The starting design is a nanobody, a single antibody domain of 124 residues. It sits on its target, the acyl-coenzyme A thioesterase PaaI, with all three of its variable loops (CDRs) facing the surface and the third loop doing most of the work. No binding experiment stands behind any of this: the structures and the effects of every replacement are computed by a structure prediction model.

Target, PaaI (possibly one domain of it): MMQHDGFSKWLGIEIIEIKEGYSKIKMKIRAEMVNGFGIIHGGIAFSLADSAFAFACNNRNVLSVALDTSINFIKPIHIGDELTAEAKELHNGKSTGLYHISISNQNNHEVAVFKGLCYRTDKKLIEK
Starting nanobody: QVKLEESGGGLVQAGGSLRLSCAASERTSSIIYTAWFRQAPGAEREFVAVIMWINGNAYYADSVKGRFTISRDNAKVTVYLQMNNLKREDTAVYFCAVNFGFYMSSDENQYDYWGQGTQVTVSS

Structure prediction before any mutation:
Amino acid sequence: MMQHDGFSKWLGIEIIEIKEGYSKIKMKIRAEMVNGFGIIHGGIAFSLADSAFAFACNNRNVLSVALDTSINFIKPIHIGDELTAEAKELHNGKSTGLYHISISNQNNHEVAVFKGLCYRTDKKLIEK
Amino acid sequence: QVKLEESGGGLVQAGGSLRLSCAASERTSSIIYTAWFRQAPGAEREFVAVIMWINGNAYYADSVKGRFTISRDNAKVTVYLQMNNLKREDTAVYFCAVNFGFYMSSDENQYDYWGQGTQVTVSS
């Protein structure tokens, strides 16, 4: 299980808040995040939401991994936008957890919605 | 690359106190968790404590709980380990390490950047 900083550093993710079943993070959209047509890569918004999901589902001292994810793109995302992803736990089960992630821009407009289902492994993150 | 520098180690009598410092060269927004590990001669390195930078939440190995306190200073980019009521079994080299990932861990293999260590010796 690897936690490395390269991709997250490249994205420029900043943490606002983390607590049980919850996370709030942000990033700024840079020019190199667009494709050859000047359209932002959908993977950027997905990666921001997936990061918020990972933070939210892994703060109960049980290693949890993505089982299923989906994203809906609601509004256009532009270079220079500051995106905030807010992850909320909808359901906390023993074997699974369900999370809703909303991404909003600097004007508080929702630009994407993400749903994540995690699988809770048997591994504790902090072992005595 | 992050550089970590531990300080504050030394010789102390049983029952005494020491405060270790771990200063980081990089801004705090990149470091998500900082942990202390220790290694006694001939032993495997073991987890001591971990703190999350954003909220100050901390977790401890059972062997130090109630005696050690981990804290951070965002402005100085420094994590501290306050060690009270020290015992002979606390004698070790103490290392700080940082994690940039999505969750805290007591597993040393999850930490990519380590300090050089500072010696703590508890005399009886």
């Amino acid at each position: 299980m690897m936690q490395h900083d390269g991709f997250s550093k490249w994205l420029g993710i900043e943490i606002i808040e983390i607590k049980e079943g919850y996370s709030k993070i942000k990033m700024k959209i840079r020019a190199e995040m667009v494709n050859g047509f000047g359209i932002i890569h959908g993977g950027i918004a997905f990666s921001l939401a997936d990061s918020a999901f990972a933070f939210a589902c892994n703060n109960r001292n049980v290693l949890s991994v993505a089982l299923d994810t989906s994203i809906n793109f609601i509004k256009p995302i532009h270079i220079g936008d500051e995106l905030t992803a807010e992850a909320k736990e909808l359901h906390n089960g023993k074997s699974t957890g369900l999370y809703h992630i909303s991404i909003s821009n600097q004007n508080n407009h929702e630009v994407a919605v993400f749903k994540g289902l995690c699988y809770r492994t048997d591994k504790k993150l902090i072992e005595k | 690359q992050v550089k970590l520098e531990e300080s504050g180690g030394g010789l102390v009598q049983a029952g005494g106190s020491l405060r270790l410092s771990c200063a980081a060269s990089e801004r705090t927004s990149s470091i998500i968790y900082t942990a202390w590990f220790r290694q006694a001669p001939g032993a495997e390195r073991e987890f001591v404590a971990v703190i999350m930078w954003i909220n100050g939440n901390a977790y401890y190995a059972d062997s130090v709980k109630g005696r050690f306190t981990i804290s951070r200073d965002n402005a100085k980019v420094t994590v501290y380990l306050q060690m009270n009521n020290l015992k002979r079994e606390d004698t070790a080299v103490y290392f700080c390490a940082v994690n940039f990932g999505f969750y805290m861990s007591s597993d040393e293999n999850q930490y990519d950047y380590w300090g050089q260590g500072t010696q703590v010796t508890v005399s009886s």

Residues are numbered sequentially along each chain. In the modelled complex, the nanobody covers three neighboring regions of PaaI. Ile32 in CDR1 and Ile54 in CDR2 pack against the target's strand residue Ile15, and CDR2's Asn55 uses its side chain to hydrogen-bond the backbone of target Ile18. In CDR3, Phe102 lies against target Ser51, Ala54 and Phe55, while Tyr103, Met104 and Ser106 meet the target's tail around Leu125 and Ile126. Asp112, also in CDR3, hydrogen-bonds target His4. This is the first working design.

The first candidate is S30F + I54N, with one replacement in CDR1 and one in CDR2. The S30F + I54N variant is a drop; it is predicted to bind the target worse. Ser30 had no steady contact, and Phe30 now packs on target Lys9. Ile54 packed on target Ile15 and Ile16; Asn54 keeps Ile15 and hydrogen-bonds the backbone of Ile16. The likely cost is a polar side chain replacing a greasy one beside isoleucines, though the pair isn't separated.

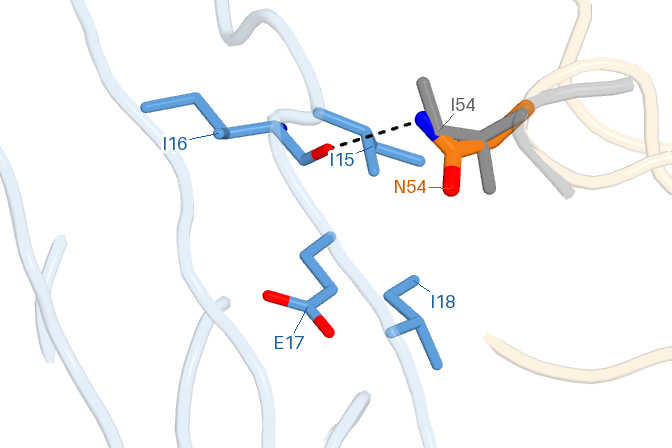
I54N beside target residues Ile15, Ile16, Glu17 and Ile18; the old side chain is gray, the new one orange and the target blue. In every panel, a dashed line is a polar contact in that particular model; the text counts only contacts that most of the models share.

Next comes N55D + D112K, in CDR2 and CDR3. My guess is that N55D + D112K weakens binding, as the model predicts. Asn55 hydrogen-bonded the backbone of target Ile18, but Asp55 only grazes that residue. Asp112 hydrogen-bonded target His4, and Lys112 finds no steady partner. Two lost hydrogen bonds probably explain the result, without showing which matters more.

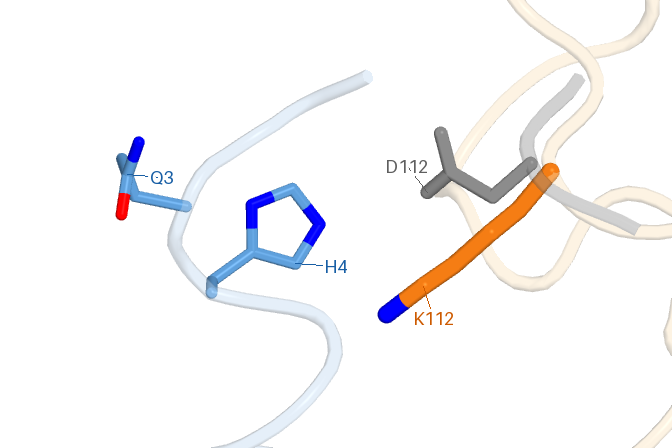
D112K near target residues Gln3 and His4.

The following candidate is I32Y + Y103F, in CDR1 and CDR3. Of the two, the working design and the I32Y + Y103F variant, the better predicted binder of the target is neither, so the working design stays. Tyr32 keeps the packing on target Ile15 and Phe55 and adds a side-chain hydrogen bond to the backbone of Ile13. Phe103 keeps Tyr103's contacts with target Gln3, Asn58, Leu63 and Leu125. Elsewhere, Ser30 gains packing on Lys9 while Ile54 loses Ile16. Perhaps these small shifts cancel.

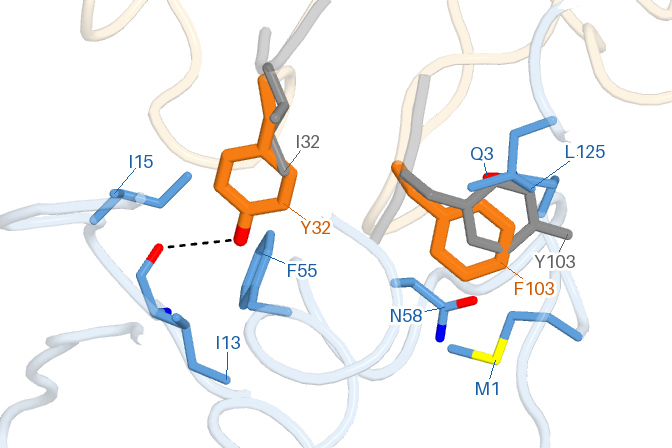
I32Y and Y103F with target residues Met1, Gln3, Ile13, Ile15, Phe55, Asn58 and Leu125.

S106M is a single replacement in CDR3. It appears strongly detrimental to predicted binding. Ser106 pairs backbone to backbone with target Leu125, its side chain hydrogen-bonds the backbones of Leu125 and Glu127, and it packs on Ile126. With Met106 the model no longer settles on a reliable placement, so there are no new contacts to read. A likely reason is that methionine has no hydroxyl to replace serine's side-chain hydrogen bonds.

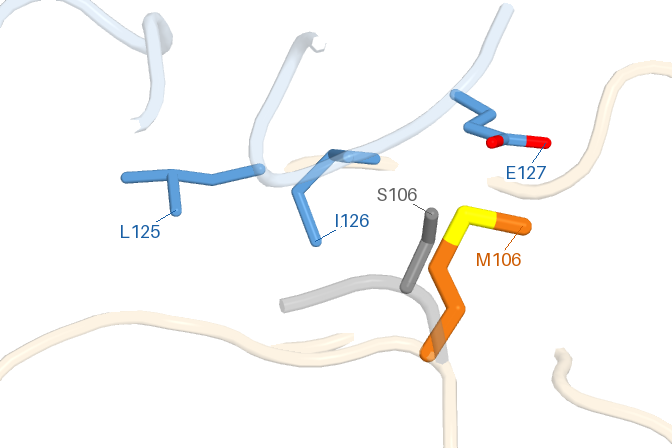
S106M at target residues Leu125, Ile126 and Glu127.

Y103F + Q110K puts both replacements in CDR3. The Y103F + Q110K variant is a drop; it is predicted to bind the target far worse. Tyr103 made a backbone hydrogen bond to target Gln3 and packed on Gln3, Asn58, Leu63 and Leu125; Phe103 holds only Asn58 and Leu125. Gln110 brushed target Met1, Met2 and Gln3, whereas Lys110 touches nothing steadily. Since Y103F was neutral alongside I32Y, Q110K may share the blame, but nothing here isolates it.

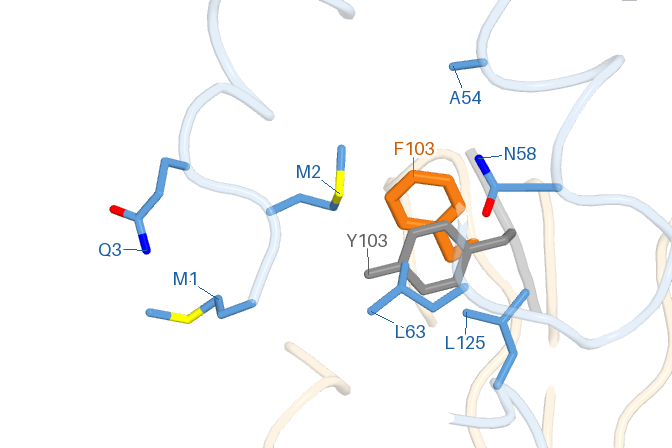
Y103F with target residues Met1, Met2, Gln3, Ala54, Asn58, Leu63 and Leu125.

S30D + Y103F + Y113Q changes CDR1 once and CDR3 twice. My guess is that S30D + Y103F + Y113Q weakens binding, again following the prediction. Asp30 grazes target Lys9, where Ser30 had no steady contact. Phe103 keeps Asn58, Leu63 and Leu125 but loses both the backbone hydrogen bond to Gln3 and the packing there. Position 113 has no steady contact before or after. The contacts don't settle which replacement is responsible.

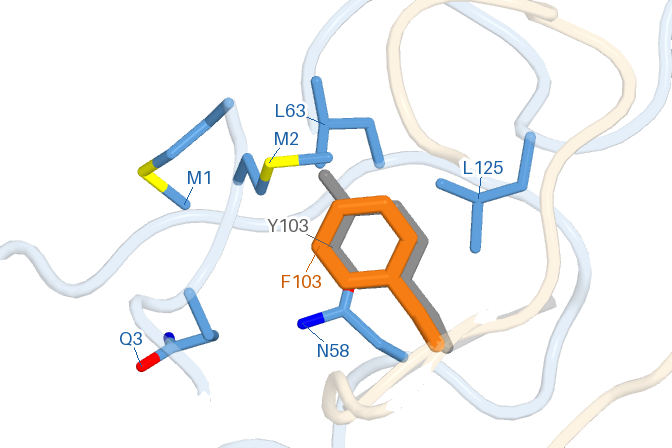
Y103F with target residues Met1, Met2, Gln3, Asn58, Leu63 and Leu125.

D107Q stands alone, again in CDR3. Of the two, the working design and the D107Q variant, the better predicted binder of the target is the working design. Asp107 shows no steady contact, and Gln107 merely grazes target Glu127, so the contacts alone don't explain the loss. One possibility is that a negative charge is useful near the lysines of the target's tail.

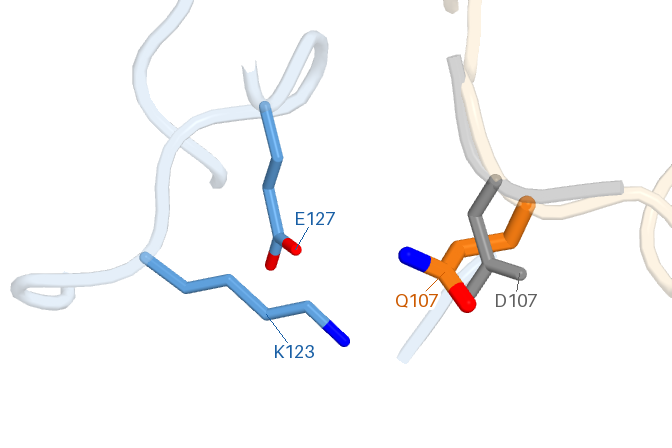
D107Q near target residues Lys123 and Glu127.

E26Y + G101D + F102D makes one replacement in CDR1 and two in CDR3. Together they appear severely detrimental to predicted binding. Glu26 had no steady contact and Gly101 only skimmed target Gln3 and Phe55, but Phe102 packed on Ser51, Ala54 and Phe55. The variant has no dependable modelled placement. Putting a charged aspartate where an aromatic ring met Ala54 and Phe55 is a plausible cause, though the three changes came together.

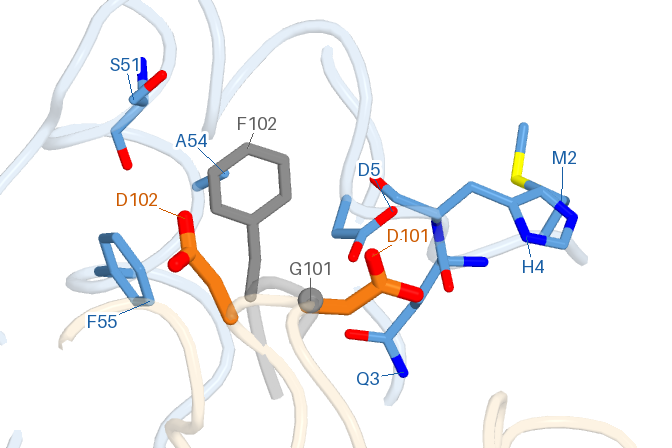
G101D and F102D, laid onto the earlier design's pose, with target residues Met2, Gln3, His4, Asp5, Ser51, Ala54 and Phe55.

T28S + F102Y pairs a CDR1 replacement with one in CDR3. The T28S + F102Y variant is a keeper; it is predicted to bind the target better and becomes the working design. Tyr102 retains Phe102's packing on target Ser51, Ala54 and Phe55 and adds a hydrogen bond to Ser51. Position 28 has no steady contact either way. Tyrosine's extra hydroxyl is the likelier source of the gain, but T28S wasn't tested separately.

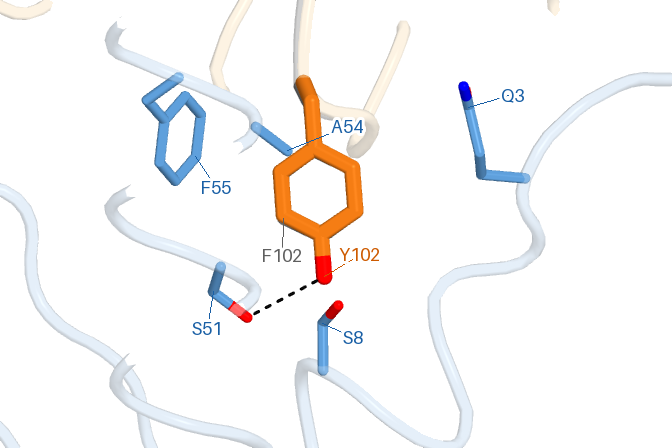
F102Y with target residues Gln3, Ser8, Ser51, Ala54 and Phe55.

E26I + D107H + Y113F is built on that updated design, with one replacement in CDR1 and two in CDR3. My guess is that E26I + D107H + Y113F weakens binding, in line with the prediction. In this working design Asp107 forms a salt bridge with target Lys123; His107 packs on Glu127 instead. Tyr113 had only skimmed Asp5, Phe113 touches nothing steadily, and position 26 is idle throughout. Losing the salt bridge is the likeliest cause, and D107Q alone also scored as a loss.

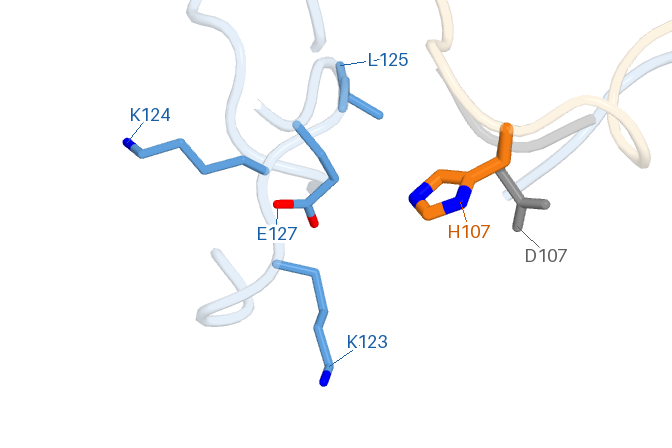
D107H with target residues Lys123, Lys124, Leu125 and Glu127.

N99L is a single replacement near the start of CDR3. Of the two, the working design and the N99L variant, the better predicted binder of the target is the variant, which is carried forward. Asn99 only brushed target Gln3, while Leu99 packs on it. Nearby, Phe100 gains packing on target His4, and Met104 gains Asn61 and Leu125. The larger, greasier side chain probably helps this part of the loop make fuller contact.

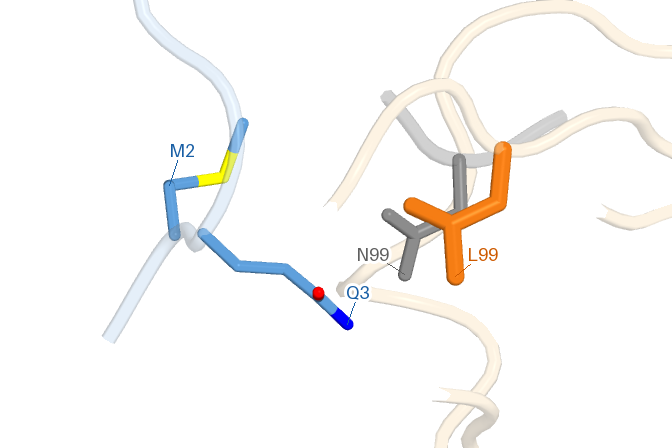
N99L with target residues Met2 and Gln3.

F100Y + G101A + Y113I places three replacements in CDR3. Together they appear beneficial to predicted binding, and the variant becomes the working design. Phe100 packed on target His4; Tyr100 packs on Met2 and Lys9, and its side chain hydrogen-bonds the backbone of Ser8. Ala101 makes only glancing contacts, as Gly101 did, and Ile113 has none that are steady. Val50 gains packing on Ile126, while Tyr102 and Tyr103 lose backbone hydrogen bonds to Gln3, and Tyr103 its packing there. Tyr100's new contacts may outweigh those losses, but the three replacements aren't separated.

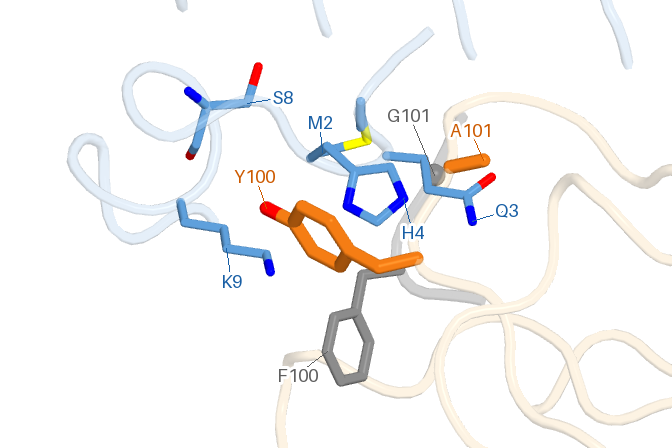
F100Y and G101A with target residues Met2, Gln3, His4, Ser8 and Lys9.

V50I + N55I + S105W makes two replacements in CDR2 and one in CDR3. The V50I + N55I + S105W variant is a drop; it is predicted to bind the target far worse. Val50 packed on target Ile126, Asn55 hydrogen-bonded the backbone of Ile18, and Ser105 skimmed Leu125 and Ile126. No trustworthy placement remains. Isoleucine's side chain can't replace asparagine's hydrogen bond, which may be part of the problem.

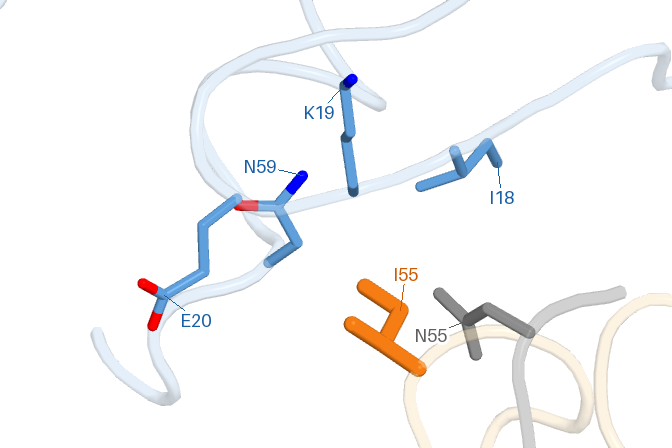
N55I with target residues Ile18, Lys19, Glu20 and Asn59.

Y102F + M104S changes two CDR3 contact residues. My guess is that Y102F + M104S weakens binding greatly, as predicted. Tyr102 packed on target Met1, Met2, Ser51, Ala54 and Phe55 and hydrogen-bonded Ser51; Met104 packed on Asn61, Leu125 and Ile126. The model can't place the variant with confidence. The pair removes a hydroxyl at one position and greasy bulk at the other, and either could matter.

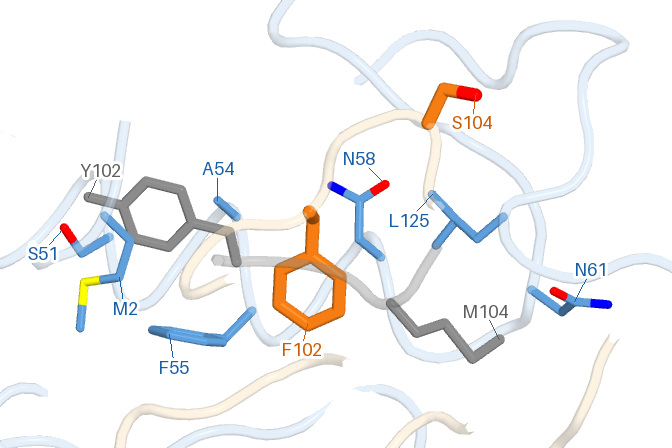
Y102F and M104S with target residues Met2, Ser51, Ala54, Phe55, Asn58, Asn61 and Leu125.

A101G + Y102F + Q110K also falls entirely within CDR3. Of the two, the working design and the A101G + Y102F + Q110K variant, the better predicted binder of the target is the working design, by a wide margin. Phe102 packs on target Met2, Ser8, Ser51 and Phe55 but loses the hydrogen bond to Ser51. Gln110's backbone hydrogen bond to Gln3 gives way to a glancing touch from Lys110, and position 101 stays marginal. The missing tyrosine hydroxyl probably contributes, though not provably alone.

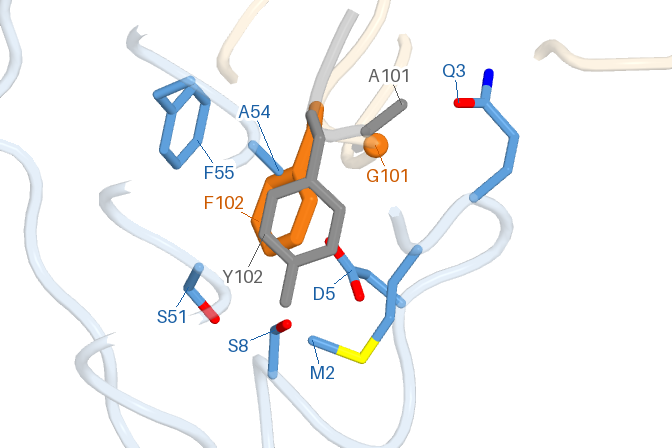
A101G and Y102F with target residues Met2, Gln3, Asp5, Ser8, Ser51, Ala54 and Phe55.

I32L + L99Y + Y103E spans CDR1 and CDR3. Together they appear severely detrimental to predicted binding. Ile32 packed on target Ile15 and Phe55, Leu99 brushed Gln3, and Tyr103 packed on Met1, Asn58, Leu63 and Leu125. The variant's placement is unreliable. A charged glutamate among Met1, Leu63 and Leu125 is a reasonable suspect, but the other two changes can't be cleared.

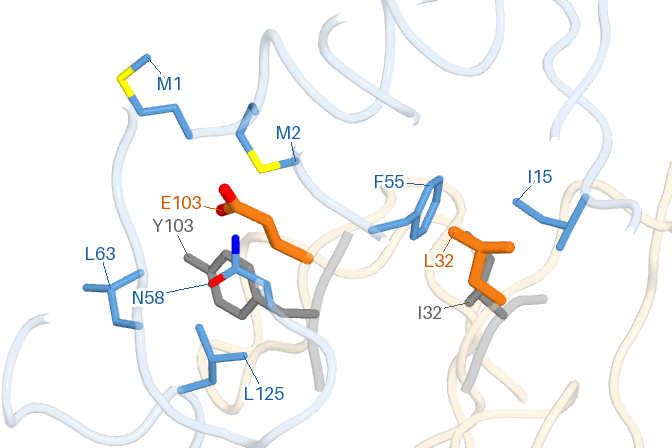
I32L and Y103E with target residues Met1, Met2, Ile15, Phe55, Asn58, Leu63 and Leu125.

I54V + Y59V + A101P makes two replacements in CDR2 and one in CDR3. The I54V + Y59V + A101P variant is a drop; it is predicted to bind the target far worse. Ile54 packed on target Ile15, Ile16 and Ile18, but Val54 keeps only Ile15. Val59 holds Ile126 without Tyr59's contact with Asn61, and position 101 still only skims the target. Val50 loses Ile126, Met104 loses Asn61 and Leu125, and the binder's Lys65 comes close to the like-charged target Lys128. Smaller side chains probably leave less contact, though A101P may also contribute.

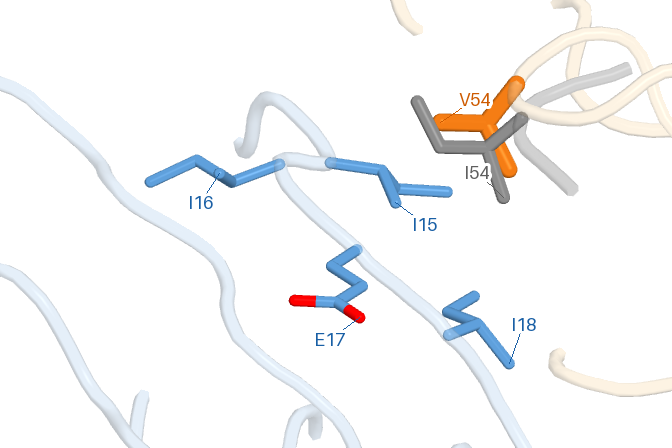
I54V with target residues Ile15, Ile16, Glu17 and Ile18.

The best design overall is therefore the one carrying T28S, N99L, F100Y, G101A, F102Y and Y113I. It is predicted to bind far better than the start, with a confidently modelled interface.

Final nanobody: QVKLEESGGGLVQAGGSLRLSCAASERSSSIIYTAWFRQAPGAEREFVAVIMWINGNAYYADSVKGRFTISRDNAKVTVYLQMNNLKREDTAVYFCAVLYAYYMSSDENQYDIWGQGTQVTVSS

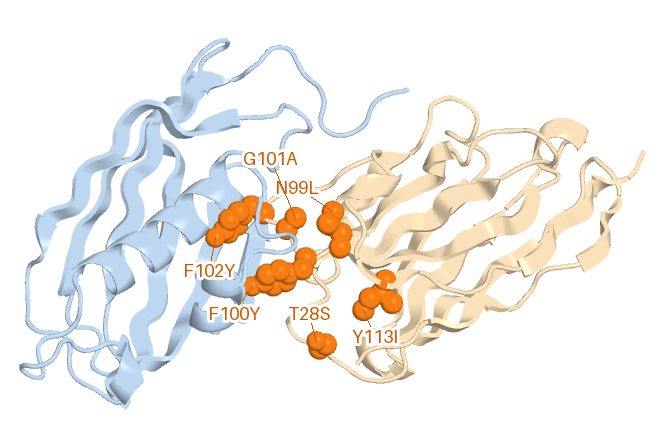
The whole final complex, with the target pale blue, the binder pale orange and the side chains that differ from the start shown as orange spheres.

What does this target want from a binder? Along the target's isoleucine strand, the predictions favor a greasy side chain at 54, with isoleucine ahead of asparagine or valine in the combinations tried. Position 32 packs there too, and accepted tyrosine without a net gain. Asparagine at 55 suits the backbone of target Ile18; aspartate and isoleucine both came with losses.

Against target Ser51, Ala54 and Phe55, position 102 favors an aromatic residue, preferably tyrosine, whose hydroxyl can reach Ser51. Tyrosine at 100 and leucine at 99 suit the target's first residues and the nearby helix, with the evidence for leucine cleaner because it was tested alone.

At the target's tail, serine at 106 looks hard to replace, and an acidic residue at 107 suits the lysines. Tyr103 and Met104 supply packing, although phenylalanine at 103 gave mixed results in combinations. The predictions advise against charge at 102 or 103, lysine at 110, and trimming the greasy contacts at 54 and 104, with the caution that most of these changes were tested in company.